Student: Which surface of the target does the binder cover?

Tutor: The target is a DUF1918 domain-containing protein from Patulibacter. The binder, a nanobody, covers several strands and their neighbouring loops, where hydrophobic side chains lie among charged ones. Structures and binding effects here are all model predictions, with nothing measured.

Student: Here is the target: MTETISSFEQARPGDWLESPVAGGGPPRRGLILEVRGGPGHRRFLVRWDEEHEAIHYPEPHERLRRE

And the starting binder, our first reference, numbered sequentially rather than by an antibody scheme: QVQLVESGGGLVQAGGSLRLSCAVSGRTFRPYAMGWFRQAPGKEREFVATIYVRSGRPLYADSVKGRFTISRDTAKNMVFLQMNSLKIEDTALYYCAVLDYSSYYNPFSSNYYGYWGQGTQVTVSS

Co-folded model of the target and the binder:
Amino acid sequence: MTETISSFEQARPGDWLESPVAGGGPPRRGLILEVRGGPGHRRFLVRWDEEHEAIHYPEPHERLRRE
Amino acid sequence: QVQLVESGGGLVQAGGSLRLSCAVSGRTFRPYAMGWFRQAPGKEREFVATIYVRSGRPLYADSVKGRFTISRDTAKNMVFLQMNSLKIEDTALYYCAVLDYSSYYNPFSSNYYGYWGQGTQVTVSS
């Protein structure tokens, strides 16, 4: 059961960040490993693949999904 | 057949420490991650910590970060959980689990762990 989380303020480690891709294919997915920053200033440590992690600032068109 | 056996649980006063151990035996391929989940009565099983076997990198639930330390011994196929500054809220049945799948996995979610122990009880008293 996967649910869409309505606000980046509710993000937690283990949530998936989905970013739309051009051309309408499946969205790019990254796993949130850490939630950083205070309210209104959230940024995430995101694992995009097994050996690639980056600090990511959420964008309005991105979605959070929770399993 | 793969077996996971937890040990080290018990009764401890709040503020105290315990060290859990998990031994993995059988014909399993080298696990991708080894971790700990816990379940209190009437609650869903929740993630505690996991460690990537190859890199040794740990991940923790926010509720235990700074108090618990996960480690592993790859030669002996063991994982350990050092639990310090224990709180009454840490009372639960603690399960060892193994993740043997890599692509698109979520180590925070119990759904991705294919092998489970029977659990060891940790009880924290006031």

In its CDR3, Ser109 only grazes the target's Glu67. Which way, if any, does p.Ser109Arg move binding?

Tutor: Predicted binding stays about level, so the reference stands. Arg109 forms a salt bridge with Glu67 and hydrogen-bonds to its backbone, but the binder's Asn106 loses contact with the target's Trp16, perhaps offsetting the gain.

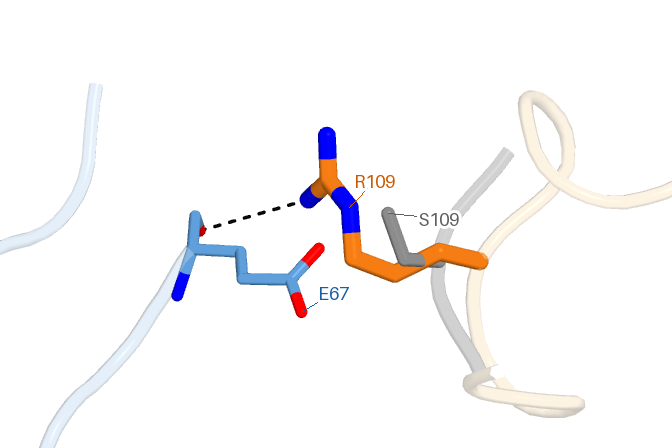
The p.Ser109Arg edit beside Glu67, with old side chains gray, new ones orange and target residues blue. In every panel, a dashed line is a polar contact in that particular model; some don't hold up in repeat predictions, and the text doesn't count them.

Student: The binder's Arg57, in CDR2, pairs with Glu53. In CDR3, Tyr104 brushes Trp16 and Arg29, while Tyr105 rests on Arg47 and makes a backbone hydrogen bond to it. Are p.Arg57Phe, p.Tyr104Trp and p.Tyr105Met neutral together?

Tutor: No, they are predicted to be detrimental, leaving no reliable placement on the target. Phenylalanine cannot keep the salt bridge, but the three effects are inseparable.

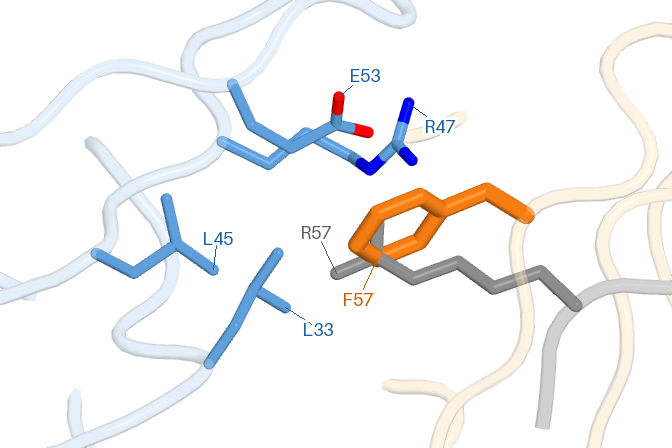
The p.Arg57Phe edit with target Leu33, Leu45, Arg47 and Glu53.

Student: The binder's Thr28, in CDR1, has no lasting contact. Its Asn106 hydrogen-bonds to Gly14's backbone and lies against Trp16 and Leu31. Is binding worse or better with p.Thr28Ile, p.Tyr105Leu and p.Asn106Ser?

Tutor: Worse, the model suggests, with no dependable pose. Serine may be too short to replace asparagine, though it is not tried alone.

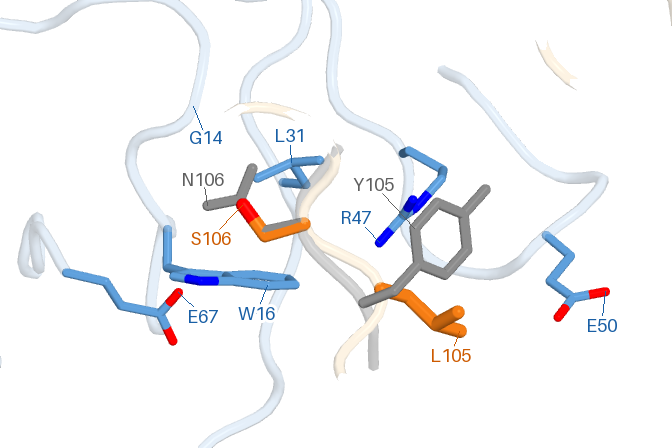
The p.Asn106Ser and p.Tyr105Leu edits on the reference pose, near target Gly14, Trp16, Leu31 and Arg47.

Student: The binder's Tyr32, in CDR1, leans on Glu50, and Tyr52, in CDR2, skims Arg47. I need something at least as good as the reference. Do p.Tyr32Phe, p.Tyr52Glu and p.Ser109Ala clear that bar?

Tutor: No, the variant is predicted to fall short, and its placement is uncertain. Removing a hydroxyl and adding an acid near the target's glutamates are both possible causes.

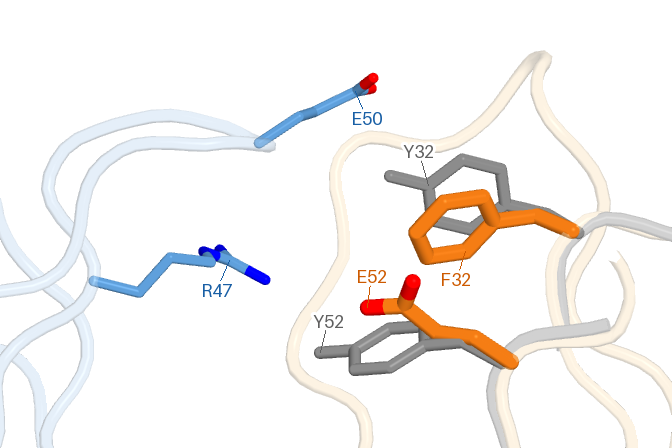
The p.Tyr32Phe and p.Tyr52Glu edits on the reference pose, with target Arg47 and Glu50.

Student: Phe108, in the binder's CDR3, nestles against Pro13, Gly14, Leu31 and Leu33. Where does p.Phe108Tyr take binding?

Tutor: Downward in the prediction, with no convincing pose. Only a hydroxyl is added, so this largely nonpolar patch probably lacks room or a partner for it.

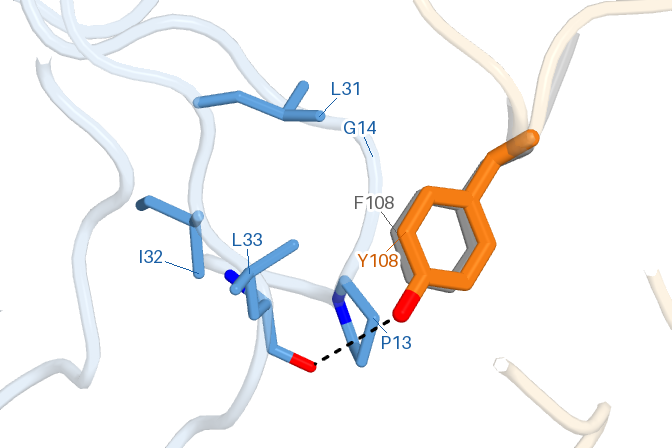
The p.Phe108Tyr edit among target Pro13, Gly14, Leu31, Ile32 and Leu33.

Student: The binder's Ser103, also in CDR3, just reaches Glu50. Is p.Ser103Lys neutral?

Tutor: Yes, roughly neutral as modelled, and it is not kept. Lysine finds no stable partner and may simply face solvent.

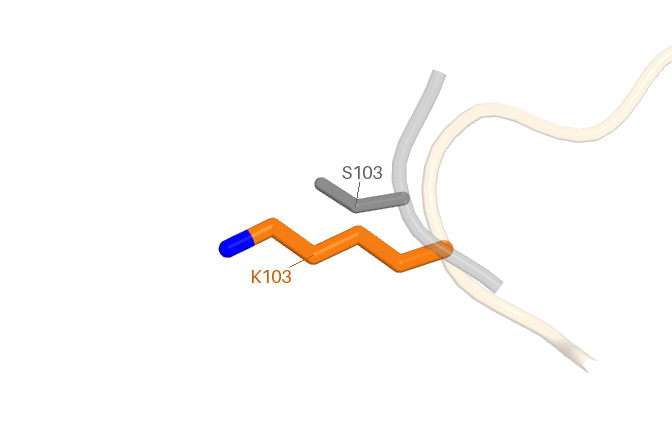
The p.Ser103Lys edit, with no target residue close enough to draw.

Student: Is binding worse or better with p.Ser103Ile, at that same spot by Glu50?

Tutor: Most likely worse, as no trustworthy pose is predicted. The contacts don't explain it; perhaps the loop tolerates flexible, polar lysine more readily than a branched hydrophobe.

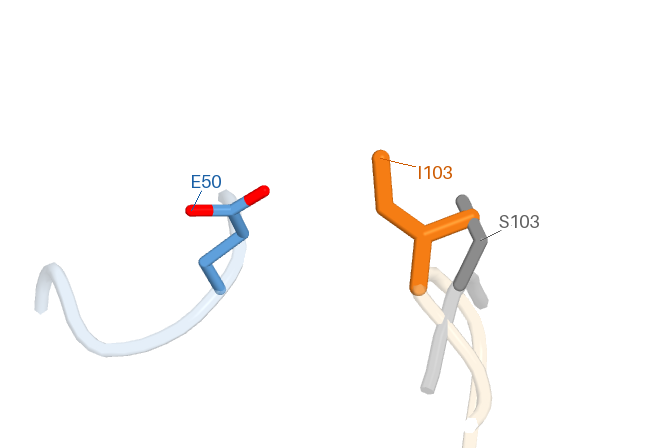
The p.Ser103Ile edit near target Glu50.

Student: The binder's Arg54, in CDR2, forms a salt bridge with Glu51. Does p.Arg54Lys match the reference when combined with p.Tyr105Leu, by Arg47, and p.Phe108Asn, on the nonpolar patch?

Tutor: No, it is expected to fall short, and has no settled pose. Small, polar asparagine seems poorly suited to covering the target's leucines, though it is one edit of three.

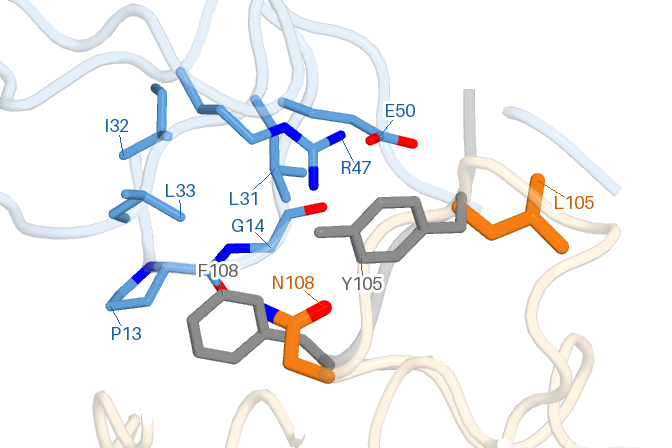
The p.Tyr105Leu and p.Phe108Asn edits on the reference pose, near target Pro13, Leu31, Leu33 and Arg47.

Student: Tyr112, in the binder's CDR3, lies against Glu67 and hydrogen-bonds to it. In what direction does p.Tyr112Pro move binding?

Tutor: Downward, by prediction, with no credible placement. Proline lacks the aromatic ring and hydroxyl, and may also distort the loop.

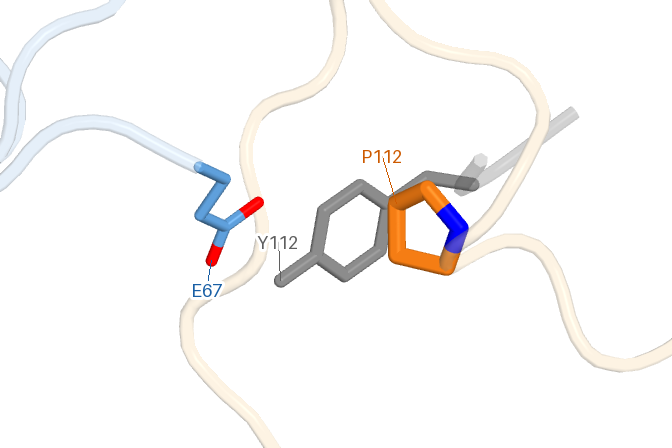
The p.Tyr112Pro edit beside target Glu67.

Student: Are p.Arg54Lys, p.Tyr104Arg and p.Tyr105Leu neutral together? The old residues meet Glu51, the Trp16 and Arg29 pair, and Arg47, respectively.

Tutor: No, they are predicted to be beneficial, and this becomes the reference. Arg104 gains a salt bridge with Glu50, Leu105 brushes Trp16, and Lys54 has no lasting contact. The binder's Tyr52 settles against Arg47, while Asn106 leaves Leu31. The new charge pair may help, but no edit is isolated. Two of these edits also accompanied p.Phe108Asn, which strengthens the suspicion against that asparagine.

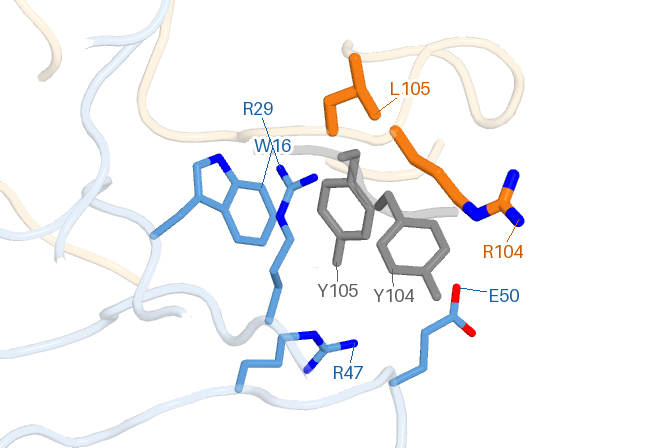
The p.Tyr105Leu and p.Tyr104Arg edits with target Trp16, Arg29, Arg47 and Glu50.

Student: Now the binder's Leu105 grazes Trp16, Asn106 bonds to Gly14's backbone, and Pro107 sits on Leu31. Worse or better with p.Leu105Met, p.Asn106Val and p.Pro107Ile?

Tutor: Much worse, the model indicates, without a reliable pose. Valine's side chain cannot hydrogen-bond, and losing proline may loosen the loop; either could contribute.

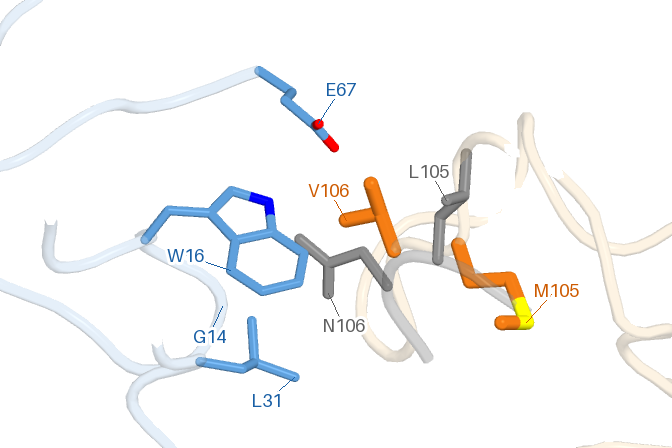
The p.Asn106Val and p.Leu105Met edits on the reference pose, with target Gly14, Trp16, Leu31 and Glu67.

Student: The binder's Ser109 has no persistent contact in this reference. Does p.Ser109Arg at least equal it?

Tutor: Yes, it surpasses it in predicted binding and becomes the reference. Arg109 again lies against Glu67, with a salt bridge and a bond to its backbone. The binder's Arg57 now rests on Glu53 but loses a salt bridge to Glu34, and Arg104 loses Glu50. This edit was neutral earlier, so its value seems to depend on its surroundings: here Asn106 has no Trp16 contact to give up.

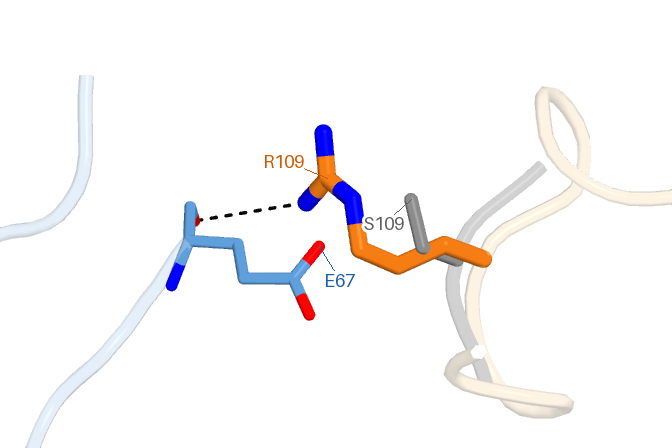
The p.Ser109Arg edit beside target Glu67.

Student: The binder's Phe108 still covers Pro13, Gly14, Leu31 and Leu33. Which way does p.Phe108Pro move binding?

Tutor: Sharply downward in the model, with no dependable pose. Proline probably cannot span the patch, and it constrains the backbone. Together with the tyrosine result, this suggests a need for a large, wholly nonpolar side chain.

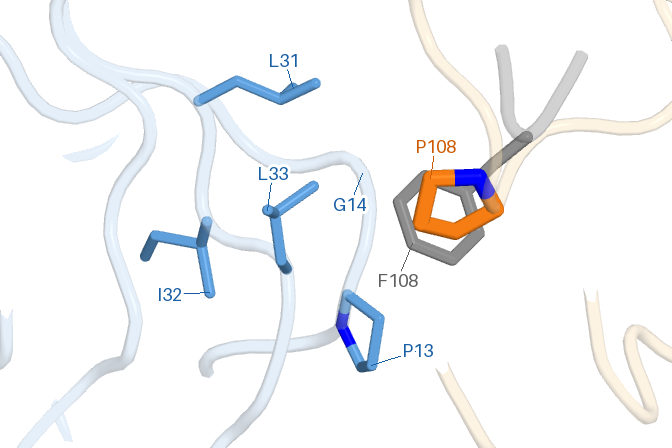
The p.Phe108Pro edit among target Pro13, Gly14, Leu31, Ile32 and Leu33.

Student: The binder's Arg104 now has a backbone hydrogen bond with the target's Arg29. Is p.Arg104Met neutral?

Tutor: No, predicted binding improves, making this the reference. Met104 lies against Trp16 and Arg29. The binder's Tyr101 gains packing and a hydrogen bond with Glu50, and Asn106 regains Leu31. Flexible, uncharged methionine plausibly suits the tryptophan while avoiding repulsion from Arg29.

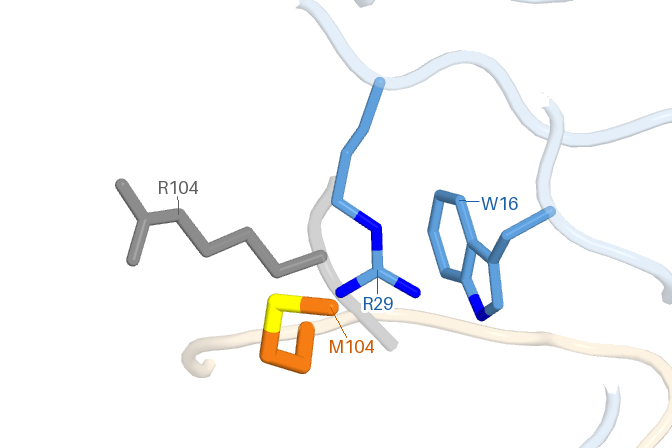
The p.Arg104Met edit with target Trp16 and Arg29.

Student: In the binder's CDR3, Tyr101 holds Glu50, Leu105 skims Trp16 and Leu31, and Phe108 covers its patch. Worse or better with p.Tyr101Gln, p.Leu105Ala and p.Phe108Asn?

Tutor: Far worse, by prediction, with no convincing placement. Two aromatic rings go and a leucine shrinks, so lost packing is a plausible shared cause.

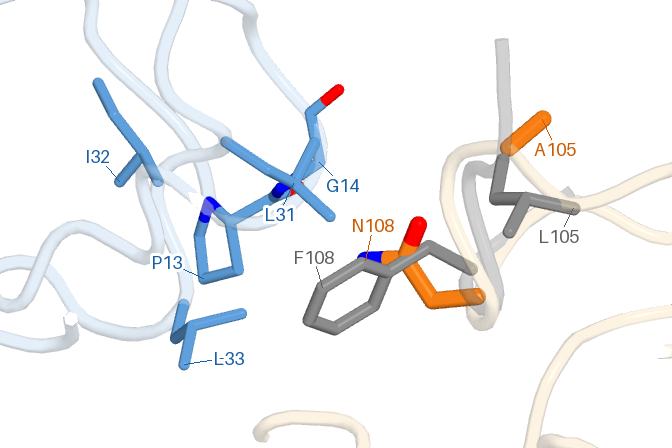
The p.Phe108Asn and p.Leu105Ala edits on the reference pose, near target Pro13, Gly14, Leu31 and Leu33.

Student: The binder's Tyr32 now hydrogen-bonds to Arg47 and, like Tyr101, leans on Glu50. With Phe108 starting on the same patch, do p.Tyr32Ile, p.Tyr101Arg and p.Phe108Asn meet the reference's standard?

Tutor: No, the prediction falls far short and gives no trustworthy pose. Arginine could in principle pair with Glu50, but three rings disappear at once, and their contributions cannot be separated.

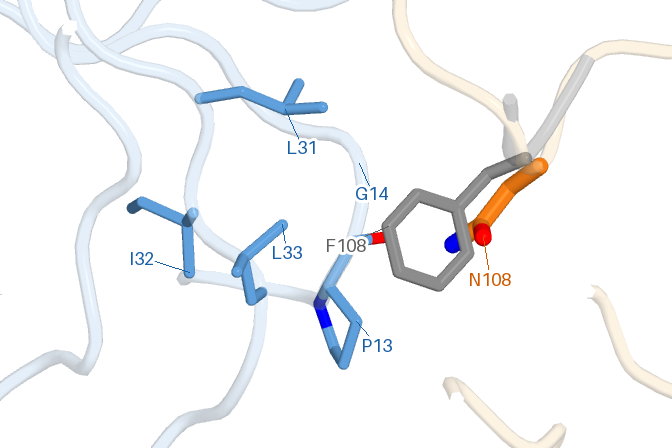
The p.Phe108Asn edit on the reference pose, near target Pro13, Gly14, Leu31 and Leu33.

Student: Which design is best overall?

Tutor: The one carrying p.Arg54Lys, p.Tyr104Met, p.Tyr105Leu and p.Ser109Arg. Its predicted binding is far better than the start's, though confidence in the interface is moderate.

Its sequence is: QVQLVESGGGLVQAGGSLRLSCAVSGRTFRPYAMGWFRQAPGKEREFVATIYVKSGRPLYADSVKGRFTISRDTAKNMVFLQMNSLKIEDTALYYCAVLDYSSMLNPFRSNYYGYWGQGTQVTVSS

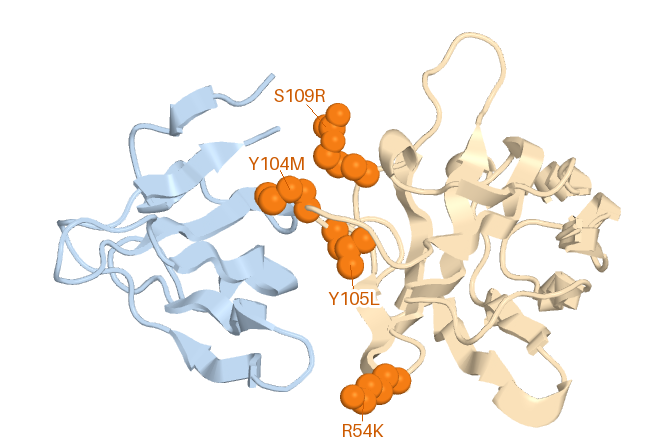
The final complex, target pale blue and binder pale orange, with side chains that differ from the start as orange spheres.

Student: What does this target want from a binder?

Tutor: The predictions favor phenylalanine at binder position 108, over the target's Pro13, Gly14, Leu31 and Leu33, and uncharged methionine at 104, against Trp16 and Arg29. They favor Tyr112 and, in the right surroundings, Arg109 at the target's Glu67.

Other contacts in the final model are less directly tested. The binder's Asn106 bonds to Gly14's backbone and Glu67, Pro107 covers Leu31, and Leu59 covers Leu33. Its Tyr32, Tyr52 and Tyr101 gather around Arg47 and Glu50, while Lys54 and Arg57 pair with Glu51 and Glu53.

The predictions argue against tyrosine, proline and probably asparagine at binder position 108, proline at 112, and isoleucine at 103.